# Side-chain swaps in a minibinder for a DinB superfamily protein

The target is a DinB superfamily protein from a Chloroflexota bacterium.

Target sequence: MSGPDQDERDRVRSYLLSQAEKYGWLELWPRIVEGRLAFLEAIRGVGEPQGDFRPDEGAWTIREIAHHVLLGSRAVAVTIERLGVGEPADQVHWADPAHAPAVESLAELRHEILADSVAFSNLATRFPDNVSLEPTAPHDMFGQLHCRGWFMFQRVHDQDHARQVQAIKDAPGYPA

Starting binder sequence: MSDEEKIKELKKLAKKLVKFMKDFANDDDDDLNEELKEEYLEEYEEMYKSIMSMIKFYKKKLKK

The predicted pose of the binder on its target:
């Protein structure tokens, strides 16, 4: 499955920037929490056999998705921290199963995601609303994002992967 | 978004978080023992406290 086309990428970029520039950290914070809760709910109760189910060749498993979300969240948090203090940040390199295989069980990853969710949401209190938005870091699909744009991005990422997990649960052959 | 709307959205989120914590506490997850469940509930209880603090802040702001 190919990623979003250029029109969709432009629409997402426009959404991220418009929301991140219109609203301050604490106004965005509830949306970030809601997005993460959607992901946590999607993986709640998923057993290890279910977590290792691959719906078709080339698709990710739920465990692989959880690993990607965890590592992505950590990378986004580092990016926000650097941009928020005016430092440059490199392009985020997203974990995928071929380059960063998950060695943790789904249960271990869920534990780490639960802890990460609290740490990530606390970024809402790290910087004032008038923090400079001039520093940016590149997103390979959505272009240059400033620190608050990356914060809002996390909601989109969590929700997208929650939907991906649900699609796996609905796929033919998903173990009961 | 007005301060009244922020309070309403925060109250909705608080309800979602309470539901999440109740479901998690009752979840029959063989991979999480009771000690780990308590640790996670404490983390999310801190998030709940933060939401309630934000609601309190905006309620005070409206009374000015």
């Amino acid at each position: 499955m190919s990623g979003p086309d250029q029109d969709e990428r432009d629409r997402v970029r426009s959404y991220l920037l418009s929301q991140a520039e219109k609203y301050g950290w604490l106004e965005l914070w509830p949306r970030i929490v809601e997005g993460r809760l959607a992901f946590l709910e999607a993986i709640r109760g998923v057993g290890e056999p279910q977590g290792d189910f691959r719906p078709d060749e080339g698709a990710w498993t739920i465990r692989e998705i959880a690993h990607h979300v965890l590592l992505g969240s950590r990378a986004v948090a580092v990016t926000i921290e650097r941009l928020g203090v005016g430092e440059p940040a490199d392009q985020v390199h997203w974990a995928d199963p071929a380059h960063a295989p998950a060695v943790e069980s789904l249960a271990e990853l869920r534990h780490e995601i639960l802890a990460d969710s609290v740490a990530f949401s606390n970024l809402a209190t790290r910087f004032p609303d008038n923090v400079s938005l001039e520093p940016t870091a590149p997103h390979d699909m959505f272009g240059q994002l400033h620190c608050r744009g990356w914060f809002m991005f996390q909601r989109v990422h969590d929700q997208d992967h929650a939907r991906q997990v649900q699609a796996i649960k609905d796929a033919p052959g998903y173990p009961a | 978004m007005s301060d009244e709307e922020k309070i309403k959205e925060l109250k909705k989120l608080a309800k979602k978080l309470v539901k999440f914590m109740k479901d998690f506490a009752n979840d029959d997850d063989d991979d999480l023992n009771e000690e780990l469940k308590e640790e996670y509930l404490e983390e999310y209880e801190e998030m709940y406290k933060s939401i309630m603090s934000m609601i309190k802040f905006y309620k005070k702001k409206l009374k000015k």

All structures and effects on binding described here are computational predictions, not measurements.

## The loop and the first helix

Compared with the starting binder, does the D31E swap improve binding? No, predicted binding is on a par. In the binder's loop, D31 rests against target A107 and lies near the like charge of target E48. The longer glutamate keeps the contact and escapes that pairing, to no evident benefit. The starting binder remains the template, the best design so far, on which each new swap is made.

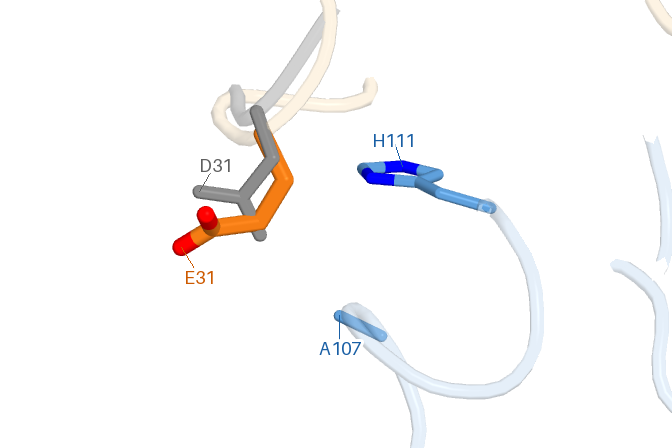
D31E near target A107 and H111, with the old binder laid onto the new pose, the old side chain gray, the new one orange and target residues blue. In every panel, a dashed line is a polar contact in that particular model; the discussion ignores those that don't recur across predictions.

How does D23M alter the way the binder recognises the target? Predicted recognition worsens. D23, on the binder's first helix, sits close to target E41, so removing its charge might seem helpful. Yet the methionine design has no reliable bound pose, leaving the loss unexplained. D23 stays.

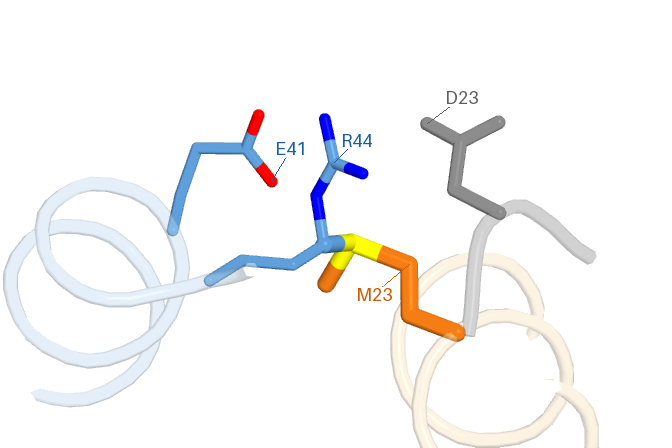
D23M beside target E41 and R44.

Does the L13A design bind more tightly than the template? No, it is predicted to bind less tightly. L13, on the first helix, nestles against target P30, V33 and E34, whereas the alanine design cannot be placed with confidence. A methyl group is probably too small to fill that space, and the template keeps leucine.

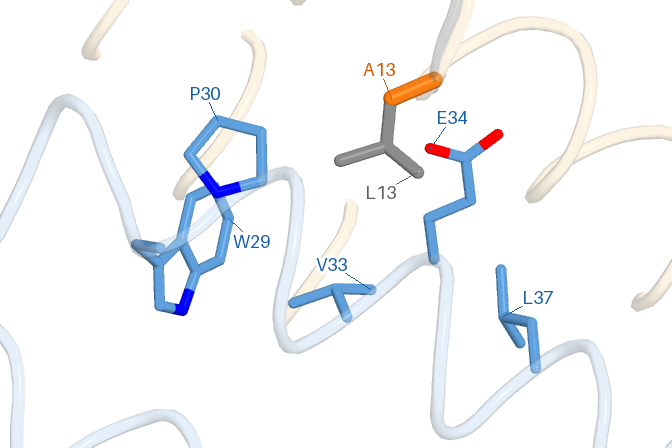
L13A laid onto the earlier pose, by target P30, V33 and E34.

Does F24T make the binder bind better? Yes, predicted binding rises sharply. F24, on the first helix, leans on target L114, while the small, polar threonine has no consistent partner. Elsewhere, binder E9 gains target P30 and binder L36 gains target A107 and E108, though binder Y44 loses target L40. Removing the bulky ring may let both helices settle more favorably. F24T joins the template.

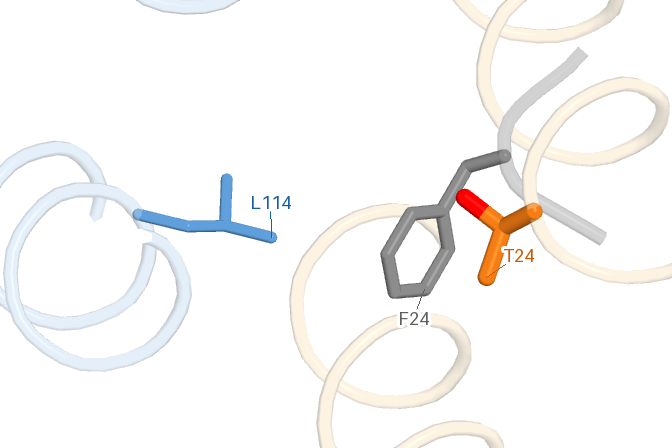
F24T with target L114.

## The second helix and the binder's ends

Does E43A/E46F improve on the template's binding? No, predicted binding declines steeply. On the binder's second helix, E43 lies against target L114 and A115, and E46 against target V118. With both acids replaced by nonpolar residues, no dependable pose emerges. Neither swap can be blamed alone, and both are dropped.

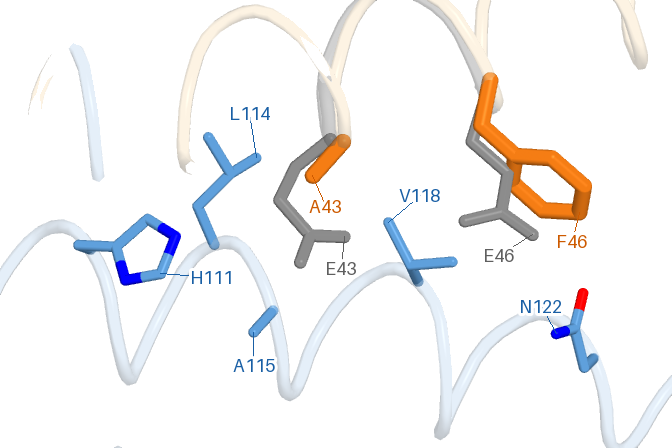
E43A/E46F laid onto the earlier pose, by target L114, A115 and V118.

What does K6N/E46Y do to recognition of the target? Recognition is predicted to worsen. Binder Y46 keeps the contact with target V118 and adds a hydrogen bond to target N122. On the first helix, however, neutral N6 gives up K6's salt bridge to target E27. Binder E9 also loses target P30, and binder M47 loses target L114. The missing charge pair may outweigh the new bond, but the swaps are not tested separately. Neither is kept.

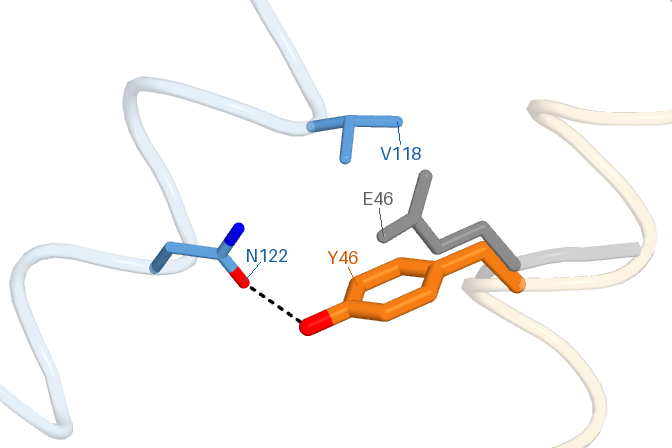
E46Y with target V118 and N122.

Does M47L give a tighter hold than the template has? Yes, the modelled hold is far tighter. Midway along the second helix, M47 touches target V33, L114, S117 and V118. Leucine retains target V33 and V118 and trades the others for target W29. Its branched, less flexible side chain plausibly fits this hydrophobic patch more snugly. M47L is carried forward.

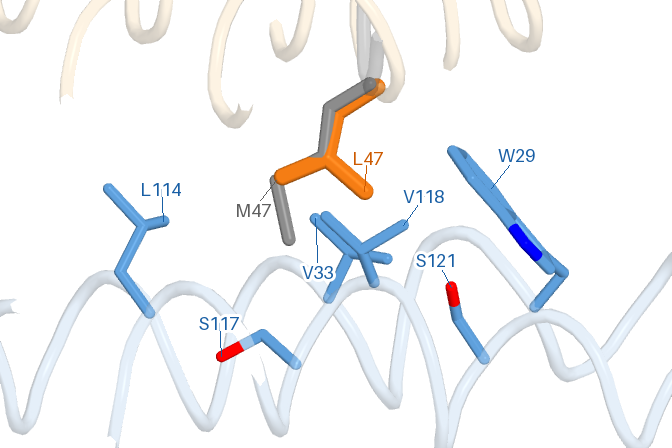
M47L among target W29, V33, L114, S117 and V118.

Is binding any better with Y58W? No, it is expected to stay about the same. Near the end of the second helix, Y58 only grazes target L26. The larger tryptophan lies against target E27, while binder D23 loses a salt bridge to target R44. Gain and loss may cancel, and the template keeps Y58.

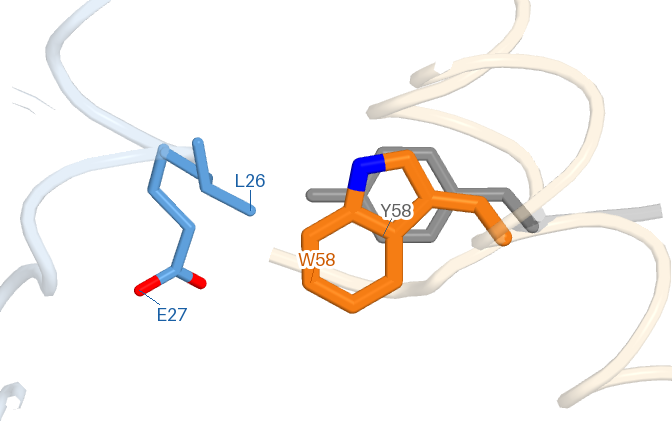
Y58W beside target L26 and E27.

Set against the template, does E39A/E43V show improved binding? Yes, computed binding improves. On the second helix, E39 rests on target H111, whereas alanine merely brushes target H111 and L114. At binder position 43, valine keeps target L114 and exchanges target A115 for V118. Shedding charge beside this largely nonpolar surface may help, though neither swap can claim the credit alone.

Farther away, binder M1 gains a backbone hydrogen bond to target E27, and binder T24 replaces D23 against target R44, at the cost of a salt bridge. Binder D31 meets target G47 and leaves the like charge of target E48. Both swaps enter the template.

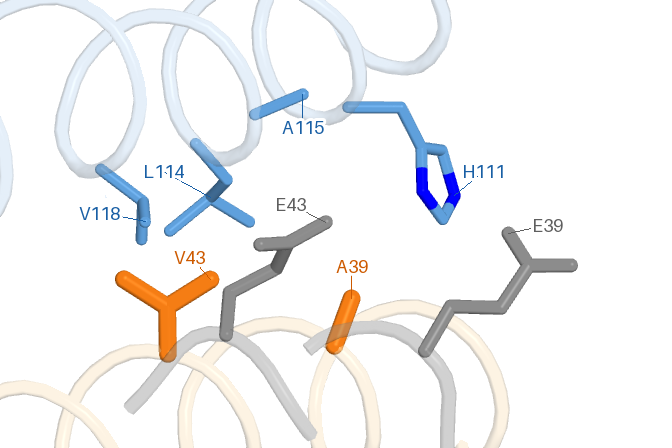
E39A/E43V with target H111, L114, A115 and V118.

## Around the loop and across both helices

How does D29N/Y58W change recognition? It worsens in the prediction. Loop residue 29 skims target G45 before the swap, and target R44 and G45 after it. Binder position 58 likewise stays at the fringe, near target L26 and E27. Binder D30 gains bonds to target G45 and R110, but binder M1 loses its hydrogen bond to target E27 and binder T24 leaves target R44. These mixed shifts offer no clear cause, and the template stands.

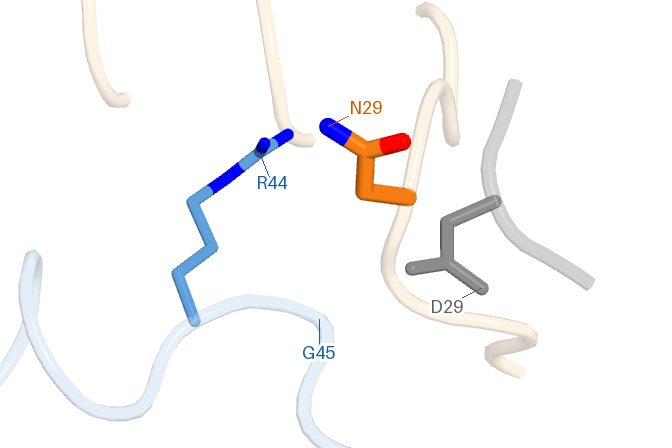
D29N near target R44 and G45.

Does the F20S design grip the target more tightly? No, about as tightly, by prediction. F20, on the first helix, covers target L37 and E41. Serine reaches only target E41, while binder K16 gains packing against target E34. The ring appears dispensable, but the swap brings no advantage and is not adopted.

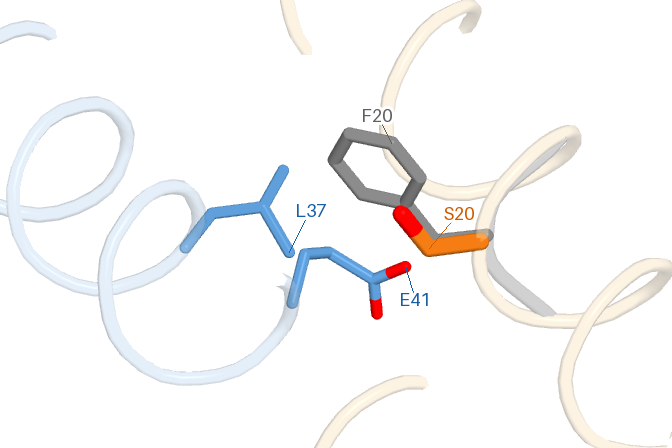
F20S with target L37 and E41.

Does E35T/Y40R help the binder bind? No, it is predicted to bind far worse. Early in the second helix, E35 touches target H111. Binder Y40 hydrogen-bonds to the backbone of target L40 and fits against target L40, R44, R110 and L114. The new design finds no trustworthy pose. An arginine beside two target arginines is a plausible source of repulsion, although E35T may contribute. Both swaps are discarded.

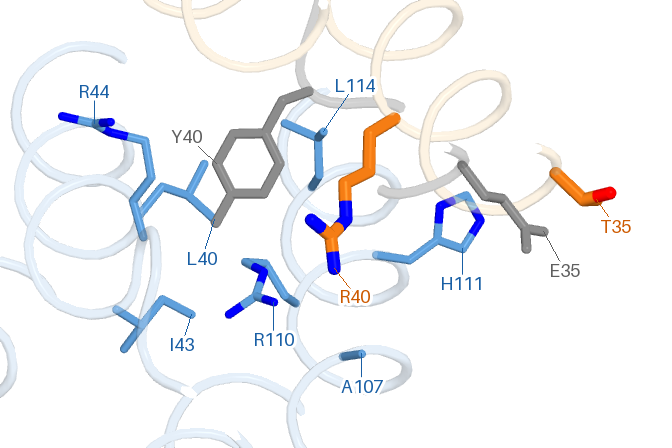
E35T/Y40R with target L40, R44, R110, H111 and L114.

Relative to the template, is binding improved by L13I? No, modelled binding falls a long way. Leucine's fit against target P30, V33 and E34 gives way to an uncertain pose. Isoleucine is the same size but branches closer to the backbone. Taken with the alanine result, this suggests that the site needs leucine's shape as well as its bulk. L13 stays.

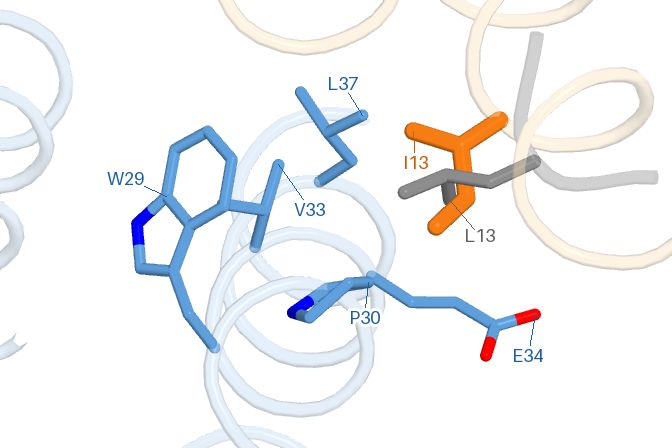
L13I among target P30, V33, E34 and L37.

How does F20S/D31Q affect recognition of the target? Predicted recognition is essentially unchanged. Binder S20 again gives up target L37, this time adding a hydrogen bond to target E41. In the loop, neutral Q31 touches target G45 where D31 touches target G47. Both positions seem tolerant, and the template is retained.

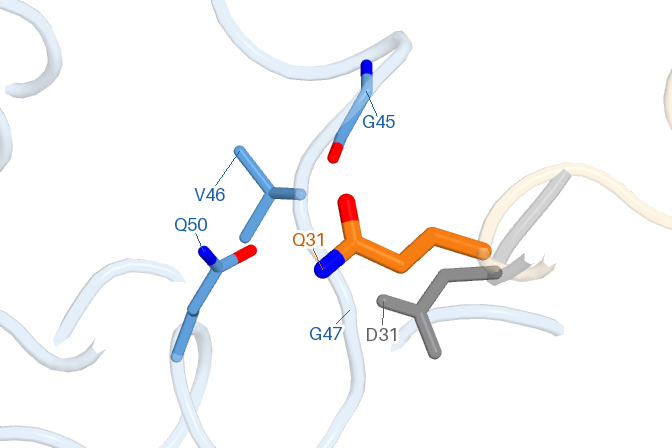
D31Q near target G45, V46, G47 and Q50.

## The second helix's contact face

Does E46G tighten binding? No, the design is expected to bind about as tightly as the template. Binder E46 lies against target V118, and glycine, having no side chain, makes no lasting contact. That interaction apparently matters little, perhaps because binder V43 also covers target V118. The swap is not kept.

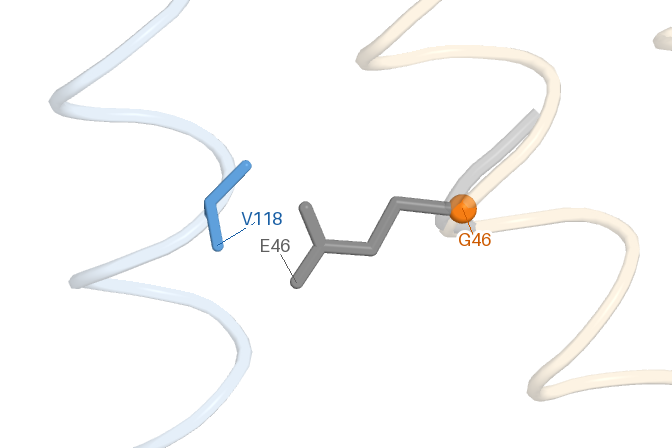
E46G beside target V118.

Does the binder do better with D27E/Y40M? No, computed binding stays about level. In the loop, the longer E27 keeps D27's salt bridge to target R44 and adds one to target R110. Binder M40 lacks tyrosine's hydrogen bond and its contacts with target L40 and R44, but lies along target R110, H111 and L114. Methionine may be an adequate substitute, or the added charge pair may mask a loss. The template is unchanged.

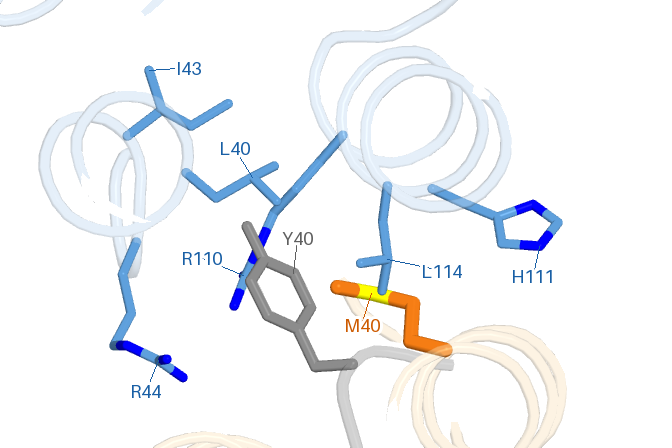
Y40M with target L40, R44, R110, H111 and L114.

Does A39T improve binding over the template? No, the two are predicted to be on a par. Threonine turns alanine's glancing approach to target H111 and L114 into firmer contact, but binder E35, a turn away, loses target H111. Contact seems merely to be redistributed, and A39 remains.

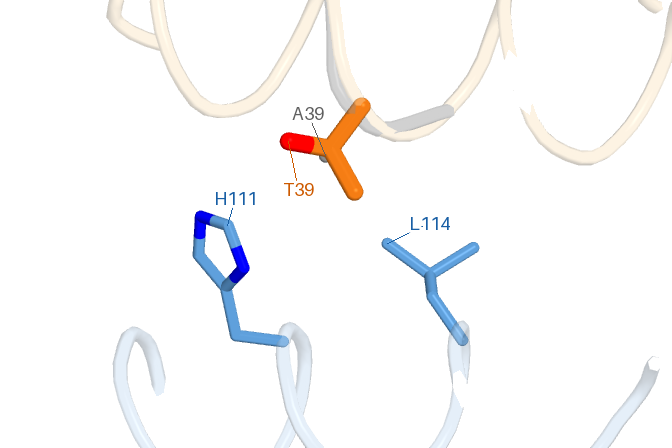
A39T with target H111 and L114.

## The whole interface

The best design overall is F24T/E39A/E43V/M47L, which is predicted to bind far better than the starting binder and has a confidently modelled interface.

Final binder sequence: MSDEEKIKELKKLAKKLVKFMKDTANDDDDDLNEELKEAYLEVYEELYKSIMSMIKFYKKKLKK

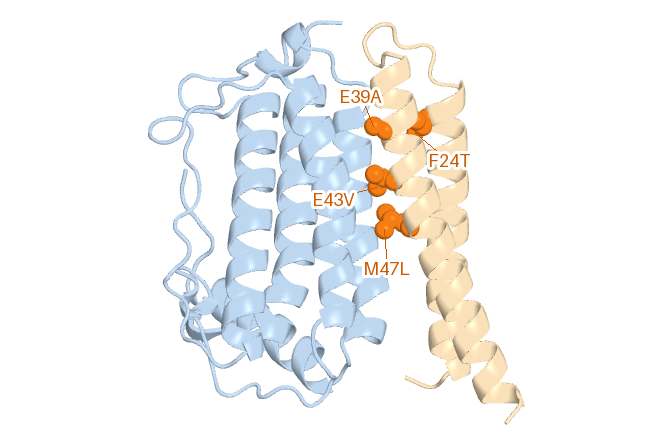
The final complex, with the target pale blue, the binder pale orange and side chains that differ from the start as orange spheres.

On the binder's first helix, the predictions favor leucine at 13 against target P30, V33 and E34, and small threonine over phenylalanine at 24. Binder K6, E9 and K16 supply complementary charges to target E27, R31 and E34, while loop residue D27 pairs with target R44.

On the second helix, they favor leucine at 47 by target V33 and, as a pair, compact uncharged residues at 39 and 43 near target H111, L114 and V118. Binder position 40 appears to suit a large neutral side chain, and binder S50, I51 and M54 cover target W29.

Binder positions 20 and 31 tolerate the swaps tried, as does 46 when reduced to glycine. The predictions argue against shrinking or reshaping binder L13 and against methionine at 23. Less certainly, since the evidence comes from paired swaps, they also discourage arginine at 40, aromatic rings at 46, asparagine at 29 and the loss of K6's positive charge.